The binder covers a patch on a plasmid stabilization system protein from the Rhizobium/Agrobacterium group, where a helix, the loop after it and a strand form a largely hydrophobic surface with a few charged side chains.

Target sequence: MARYRLSPRAQRQMRDIWRNIAVQNEPAADRLLQRLFEKFELVAAHPEIGPARPEISAAARLIVEGRYIAIYEPTSYGAEIVVIVHGMREPSTWLD

Starting design, a 91-residue minibinder: SNSPYSISDLYELLRSVKRRAQRIVDGGSKGGKEAFSALLKEIQDLAEEVVKDDPVTRENFENAFRILKKLIEKGDYESFVKLVDFIIELE

Folding the sequences together gives this model.
């Protein structure tokens, strides 16, 4: 069964994203995380579906959910979610 | 390129394909393999013209089409719809 894992950085970013939205709207924060988790499951099952971003790293691929961008890398078990960033930031700095 | 189509047209087609695919799934997916193969062919034909001058984007769509084709062969039409939706979100 394909699986995904969140890097320590991605775990902190998910928590921070939830917390920032939940201050005003906890159900909306929960729905966003659920949509993200569903996309993580999807790329774990189909690791090549995300567009490659070799300028970020050789194995980096992209997930988009609303204004959030997640970078993942395919693994032997499925996928590792490396970072999650908001919006239109320069991709080359996302892994710094 | 002098193509009459743009990447926006491809994403609009993907949205149409998602709606049509979802209706087939909702209807029980009978005869689905032929219907889904035709939907995938629509996307592939437009993508070939629209992304021909961008090798990275072309490769990304080719990967997606390979996966979608395997899902059709397995009869996994719900995953087909989910992956088309995933692709739409990349716009």
């Amino acid at each position: 069964m394909a699986r995904y894992r969140l890097s320590p950085r991605a775990q902190r970013q998910m928590r921070d994203i939830w917390r920032n939205i939940a201050v005003q709207n906890e159900p909306a924060a929960d729905r966003l995380l659920q949509r993200l988790f569903e996309k993580f499951e999807l790329v774990a099952a189909h690791p090549e579906i995300g567009p490659a971003r070799p300028e970020i790293s050789a194995a980096a691929r992209l997930i988009v959910e609303g204004r959030y961008i997640a970078i993942y890398e395919p693994t032997s078990y499925g996928a590792e979610i490396v970072v999650i960033v908001h919006g239109m930031r320069e991709p080359s700095t996302w892994l710094d | 390129s002098n193509s009459p189509y743009s990447i926006s047209d491809l994403y609009e087609l993907l949205r149409s394909v998602k709606r049509r695919a979802q209706r087939i799934v909702d209807g029980g997916s009978k005869g689905g393999k032929e219907a889904f193969s035709a939907l995938l062919k629509e996307i592939q034909d437009l993508a070939e013209e629209v992304v021909k001058d961008d090798p990275v984007t072309r490769e990304n769509f080719e990967n997606a089409f390979r996966i979608l084709k395997k899902l059709i062969e397995k009869g996994d039409y719900e995953s087909f719809v989910k992956l088309v939706d995933f692709i739409i979100e990349l716009e």

The target contributes K39, L42 and V43 from the helix, H46 and E48 to A52 from the loop, and R61 to V64 from the strand. The binder meets them with helices 3 and 4. All structures are computed, and each effect comes from comparing predicted interfaces, with nothing measured.

## Round 1: E89L

E89L, in helix 4 of the starting design, is predicted to impair binding severely. The glutamate forms a salt bridge with target K39, although it also lies near the like charge of target E65. Leucine offers no polar group to either, and the binder can no longer be placed with confidence.

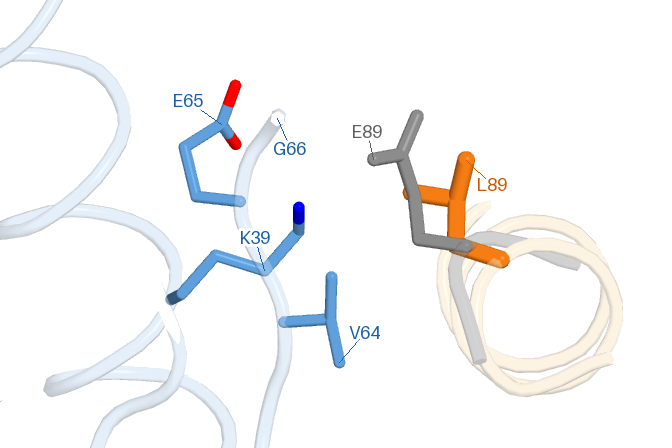
E89L, with the old side chain in gray, the new one in orange and target K39, V64, E65 and G66 in blue. Dashes in these pictures mark polar contacts in a single prediction; the text counts only contacts that most of the models share.

## Round 2: F86Y

With F86Y, also in helix 4, the modelled interaction gets far weaker. The phenylalanine nestles among target K39, L42, V43, I49, G50 and I63, whereas the tyrosine variant has no reliable placement. This mostly nonpolar pocket probably lacks the room or the hydrogen-bond partner that a hydroxyl needs.

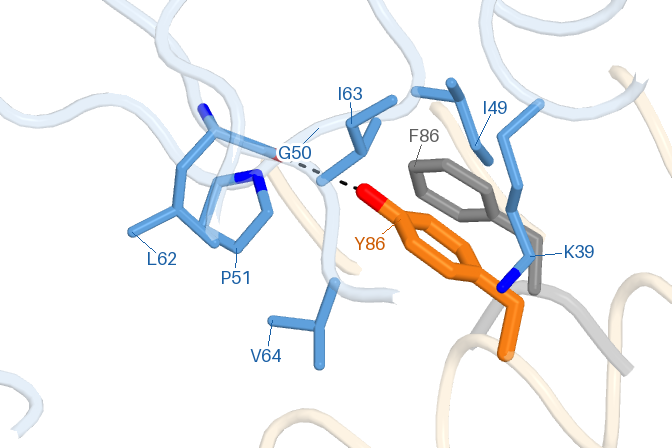
F86Y among target K39, I49 to P51 and L62 to V64.

## Round 3: E89K

E89K greatly weakens the modelled interaction. The salt bridge to target K39 is no longer possible, and the binding geometry becomes uncertain. Lysine could in principle pair with target E65, but repulsion from K39 may outweigh that.

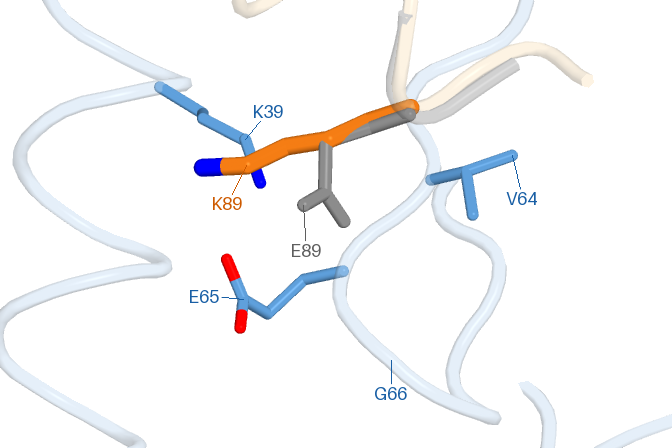
E89K laid onto the earlier design's pose, beside target K39, V64, E65 and G66.

## Round 4: E89W

Predicted binding suffers badly with E89W. Tryptophan gives up the charge pairing with target K39, and no dependable arrangement of the complex emerges. As with leucine, a bulky hydrophobic group seems ill suited to these charged surroundings.

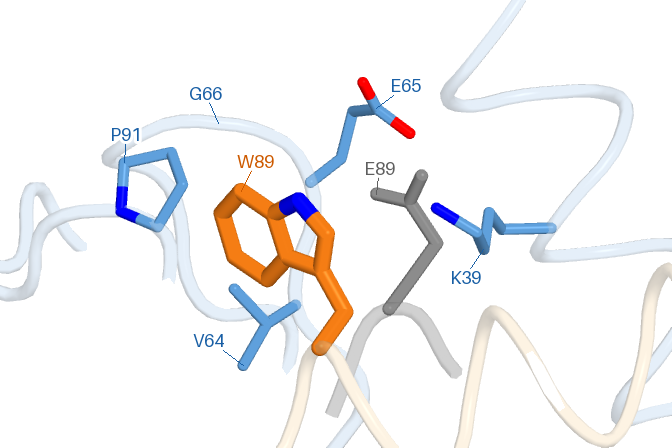
E89W with target K39, V64, E65, G66 and P91.

## Round 5: E89S

E89S makes the modelled interaction stronger, and this variant becomes the running best. Serine trades the salt bridge with target K39 for a hydrogen bond to the backbone of target V64, while binder N63 loses its packing against target E48. The salt bridge is thus dispensable. A small polar side chain may suit the site because it can bond to the strand without placing a negative charge near target E65.

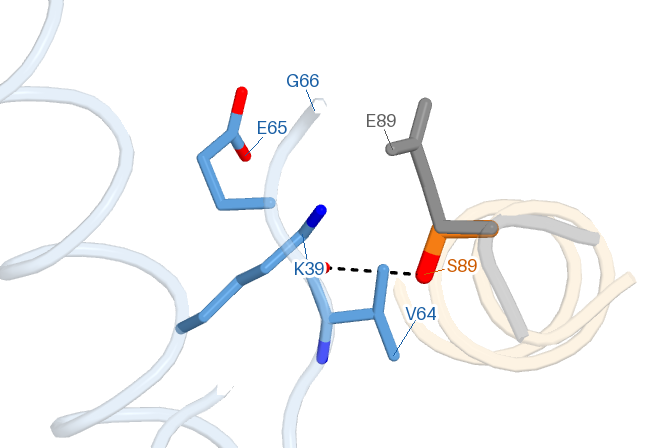
E89S beside target K39, V64, E65 and G66.

## Round 6: L90F

Added to the E89S design, L90F is predicted to impair binding sharply. This leucine at the end of helix 4 rests on target P51 and V64, and phenylalanine reaches L62 and I63 as well. However, binder S89 loses its hydrogen bond and binder K82 its contact with target L42, suggesting that the ring fits only by displacing the helix.

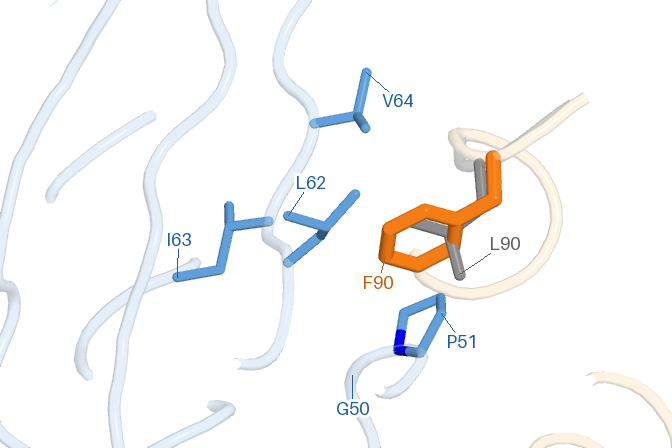
L90F against target G50, P51 and L62 to V64.

## Round 7: S89D

S89D leaves predicted binding about the same, so serine stays. Aspartate exchanges the bond to the target V64 backbone for a salt bridge with target K39, again bringing like charge near E65. The two short polar residues appear to offer comparable benefits by different routes.

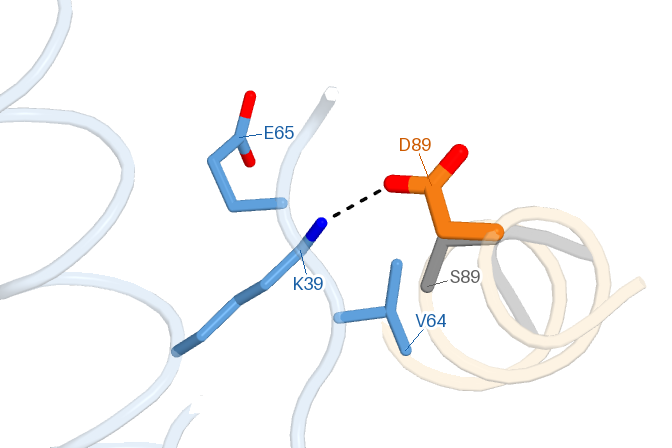
S89D with target K39, V64 and E65.

## Round 8: A64S

The modelled interaction gets weaker with A64S in helix 3. Both side chains only graze target I49, but binder N60 loses its hydrogen bond to the backbone of target A52. A hydroxyl beside the nonpolar isoleucine may disturb how this helix meets the loop.

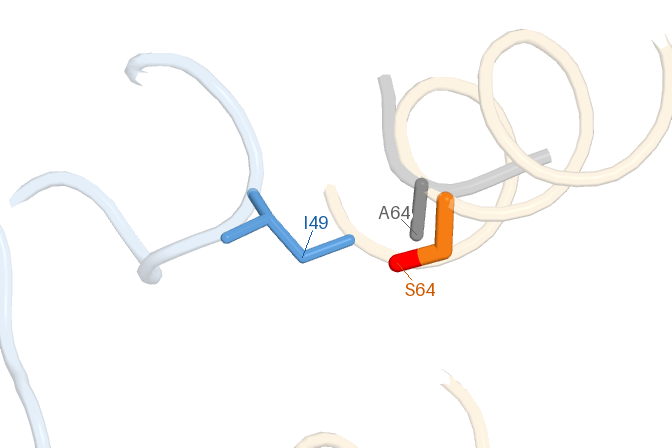
A64S next to target I49.

## Round 9: L83W

L83W, in helix 4, brings a large drop in predicted binding. Leucine lies against target L42, H46 and I49, and with tryptophan the binder's position is no longer well defined. The indole is probably too large for that space.

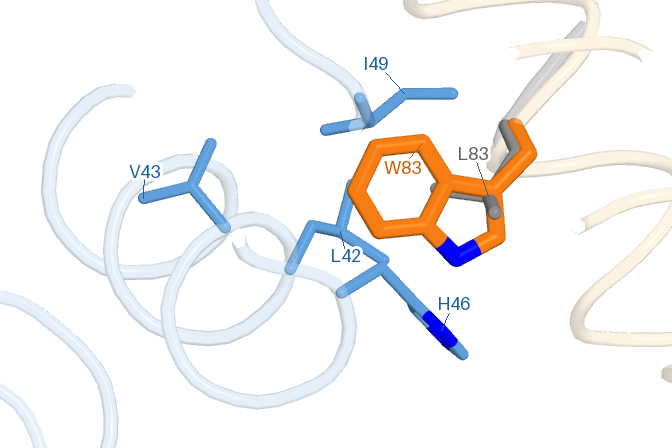
L83W laid onto the earlier design's pose, with target L42, V43, H46 and I49.

## Round 10: L71H

L71H, in helix 3, is predicted to impair binding. Where leucine just brushes target H46, histidine packs against it and forms a hydrogen bond. Meanwhile, the bond between binder S89 and target V64 disappears, so the local gain may come at the expense of the fit elsewhere.

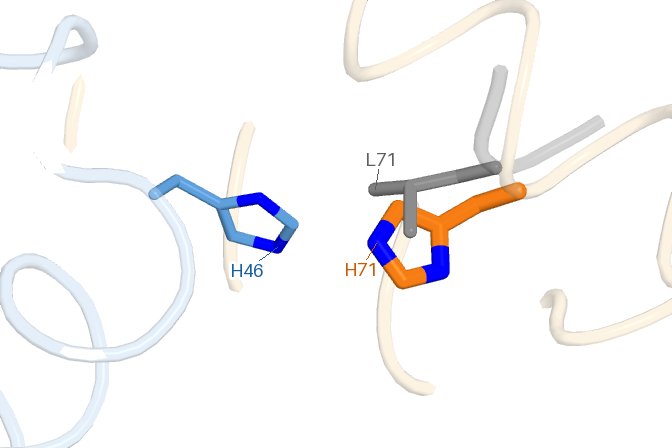
L71H beside target H46.

## Round 11: L71V

With L71V the modelled interaction gets stronger, and the edit joins E89S in the running best. Valine, like leucine, has only marginal contact with target H46, so the contacts do not explain the gain.

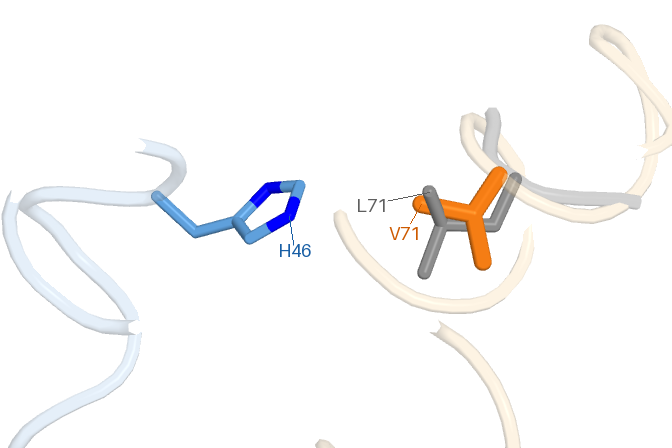
L71V beside target H46.

## Round 12: A64M

A64M has little effect on predicted binding and is not kept. Methionine packs against target I49, which alanine hardly reaches, and binder V56 and N63 gain contacts with target P54 and E48, respectively. The position seems to accept a larger nonpolar residue without profiting from it.

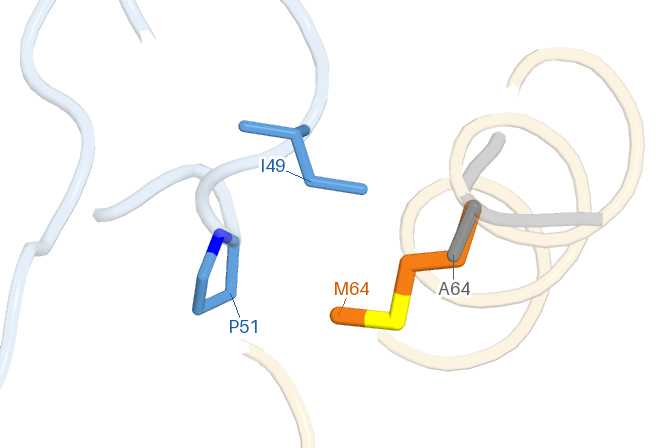
A64M with target I49 and P51.

## Round 13: L83F

L83F makes the modelled interaction much weaker. Phenylalanine touches target L42, H46 and I49 just as leucine does, so the contacts alone give no reason. Taken with the tryptophan result, this suggests that the site accommodates a large, rigid ring poorly.

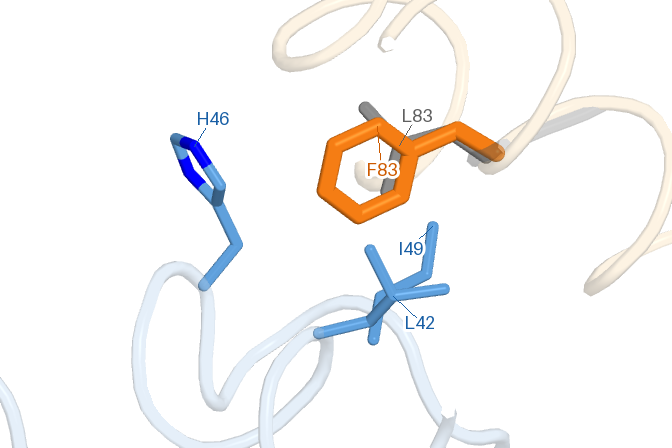
L83F against target L42, H46 and I49.

## Round 14: I67S

Predicted binding holds roughly steady with I67S in helix 3, and the running best retains isoleucine. Packing against target H46, E48 and I49 dwindles to a light touch with serine. New contacts may compensate, as binder N63 and R66 meet target E48 and binder I87 meets target I49.

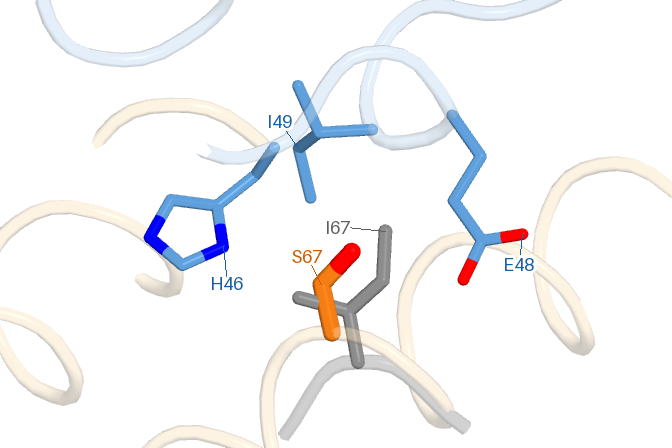
I67S facing target H46, E48 and I49.

## Round 15: L83V

L83V leaves the modelled interaction essentially unchanged and is not carried forward. Valine keeps the packing with target L42 and I49 but not H46. Binder N60 and S89 lose their bonds to the target backbone, and S89 bonds to target K39 instead. A smaller aliphatic residue appears much easier to accommodate here than an aromatic one.

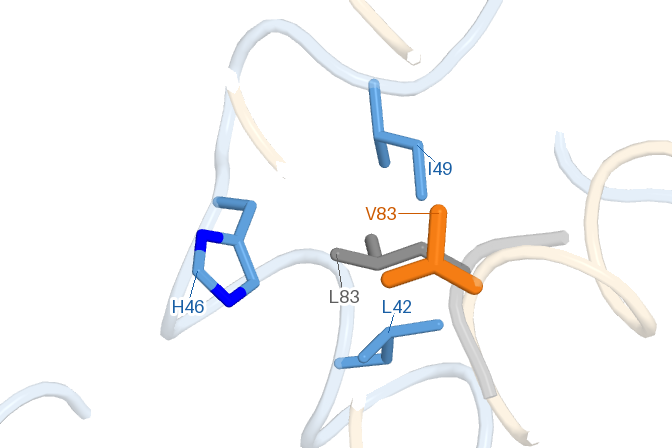
L83V with target L42, H46 and I49.

## Round 16: S79E

S79E, in helix 4, is about neutral for predicted binding, so serine remains. Glutamate turns a glancing contact with target H46 into packing and a hydrogen bond. The cost of desolvating and ordering a flexible, charged side chain may cancel that benefit.

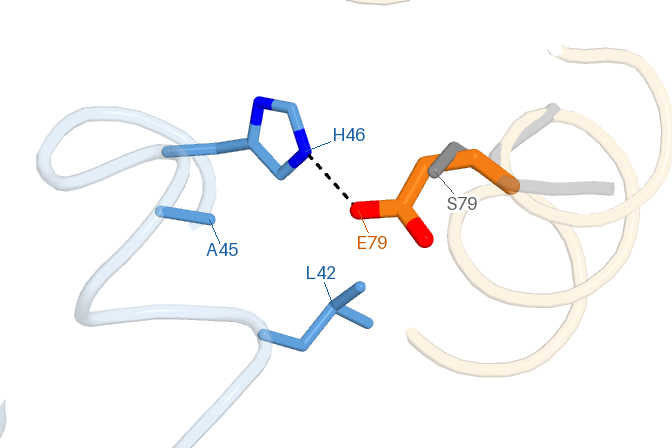
S79E near target L42, A45 and H46.

## Round 17: F86K

F86K is predicted to impair binding heavily. It removes the ring that spans the target's helix, loop and strand, including L42, I49 and I63, and leaves no trustworthy model of the complex. Burying a charge there, close to target K39, is likely to be costly.

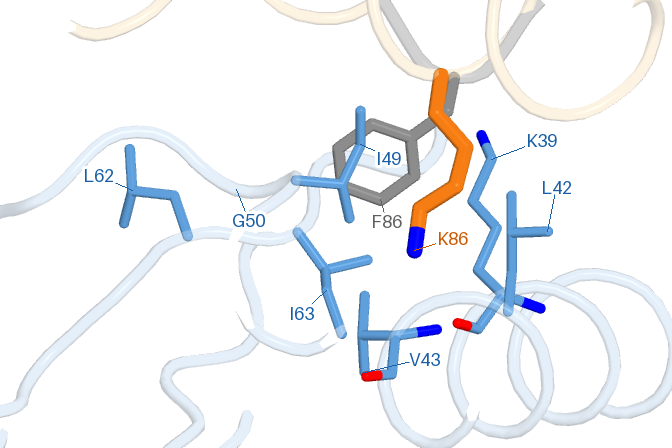
F86K laid onto the earlier design's pose, among target K39, L42, V43, I49, G50, L62 and I63.

## The final design

The best design overall carries E89S and L71V. Its interface is predicted with confidence, and its modelled interaction is far stronger than that of the starting design.

Final sequence: SNSPYSISDLYELLRSVKRRAQRIVDGGSKGGKEAFSALLKEIQDLAEEVVKDDPVTRENFENAFRILKKVIEKGDYESFVKLVDFIISLE

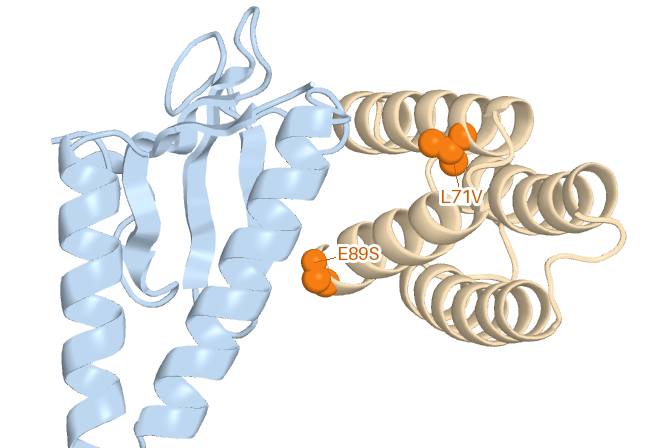
The whole final complex, with the target in pale blue, the binder in pale orange and the side chains that differ from the start as orange spheres.

The predictions favor a closely fitted hydrophobic face on binder helix 4: F86 in the central pocket, leucine or valine at 83 against target L42 and I49, and L90 on target P51 and V64. They disfavor a hydroxyl or positive charge at 86, aromatic rings at 83 and phenylalanine at 90. Binder position 89 does best with a short polar residue, either serine bonding to the target V64 backbone or aspartate pairing with target K39, and poorly with leucine, tryptophan or lysine.

On helix 3, binder N60 bonds to the backbone of target A52 and I67 covers the target loop, although serine is tolerated at 67. The predictions prefer alanine or methionine to serine at binder position 64, and valine to leucine or histidine at 71. Extra contacts alone do not reliably improve predicted binding, and are best avoided when they cost existing hydrogen bonds to the target backbone.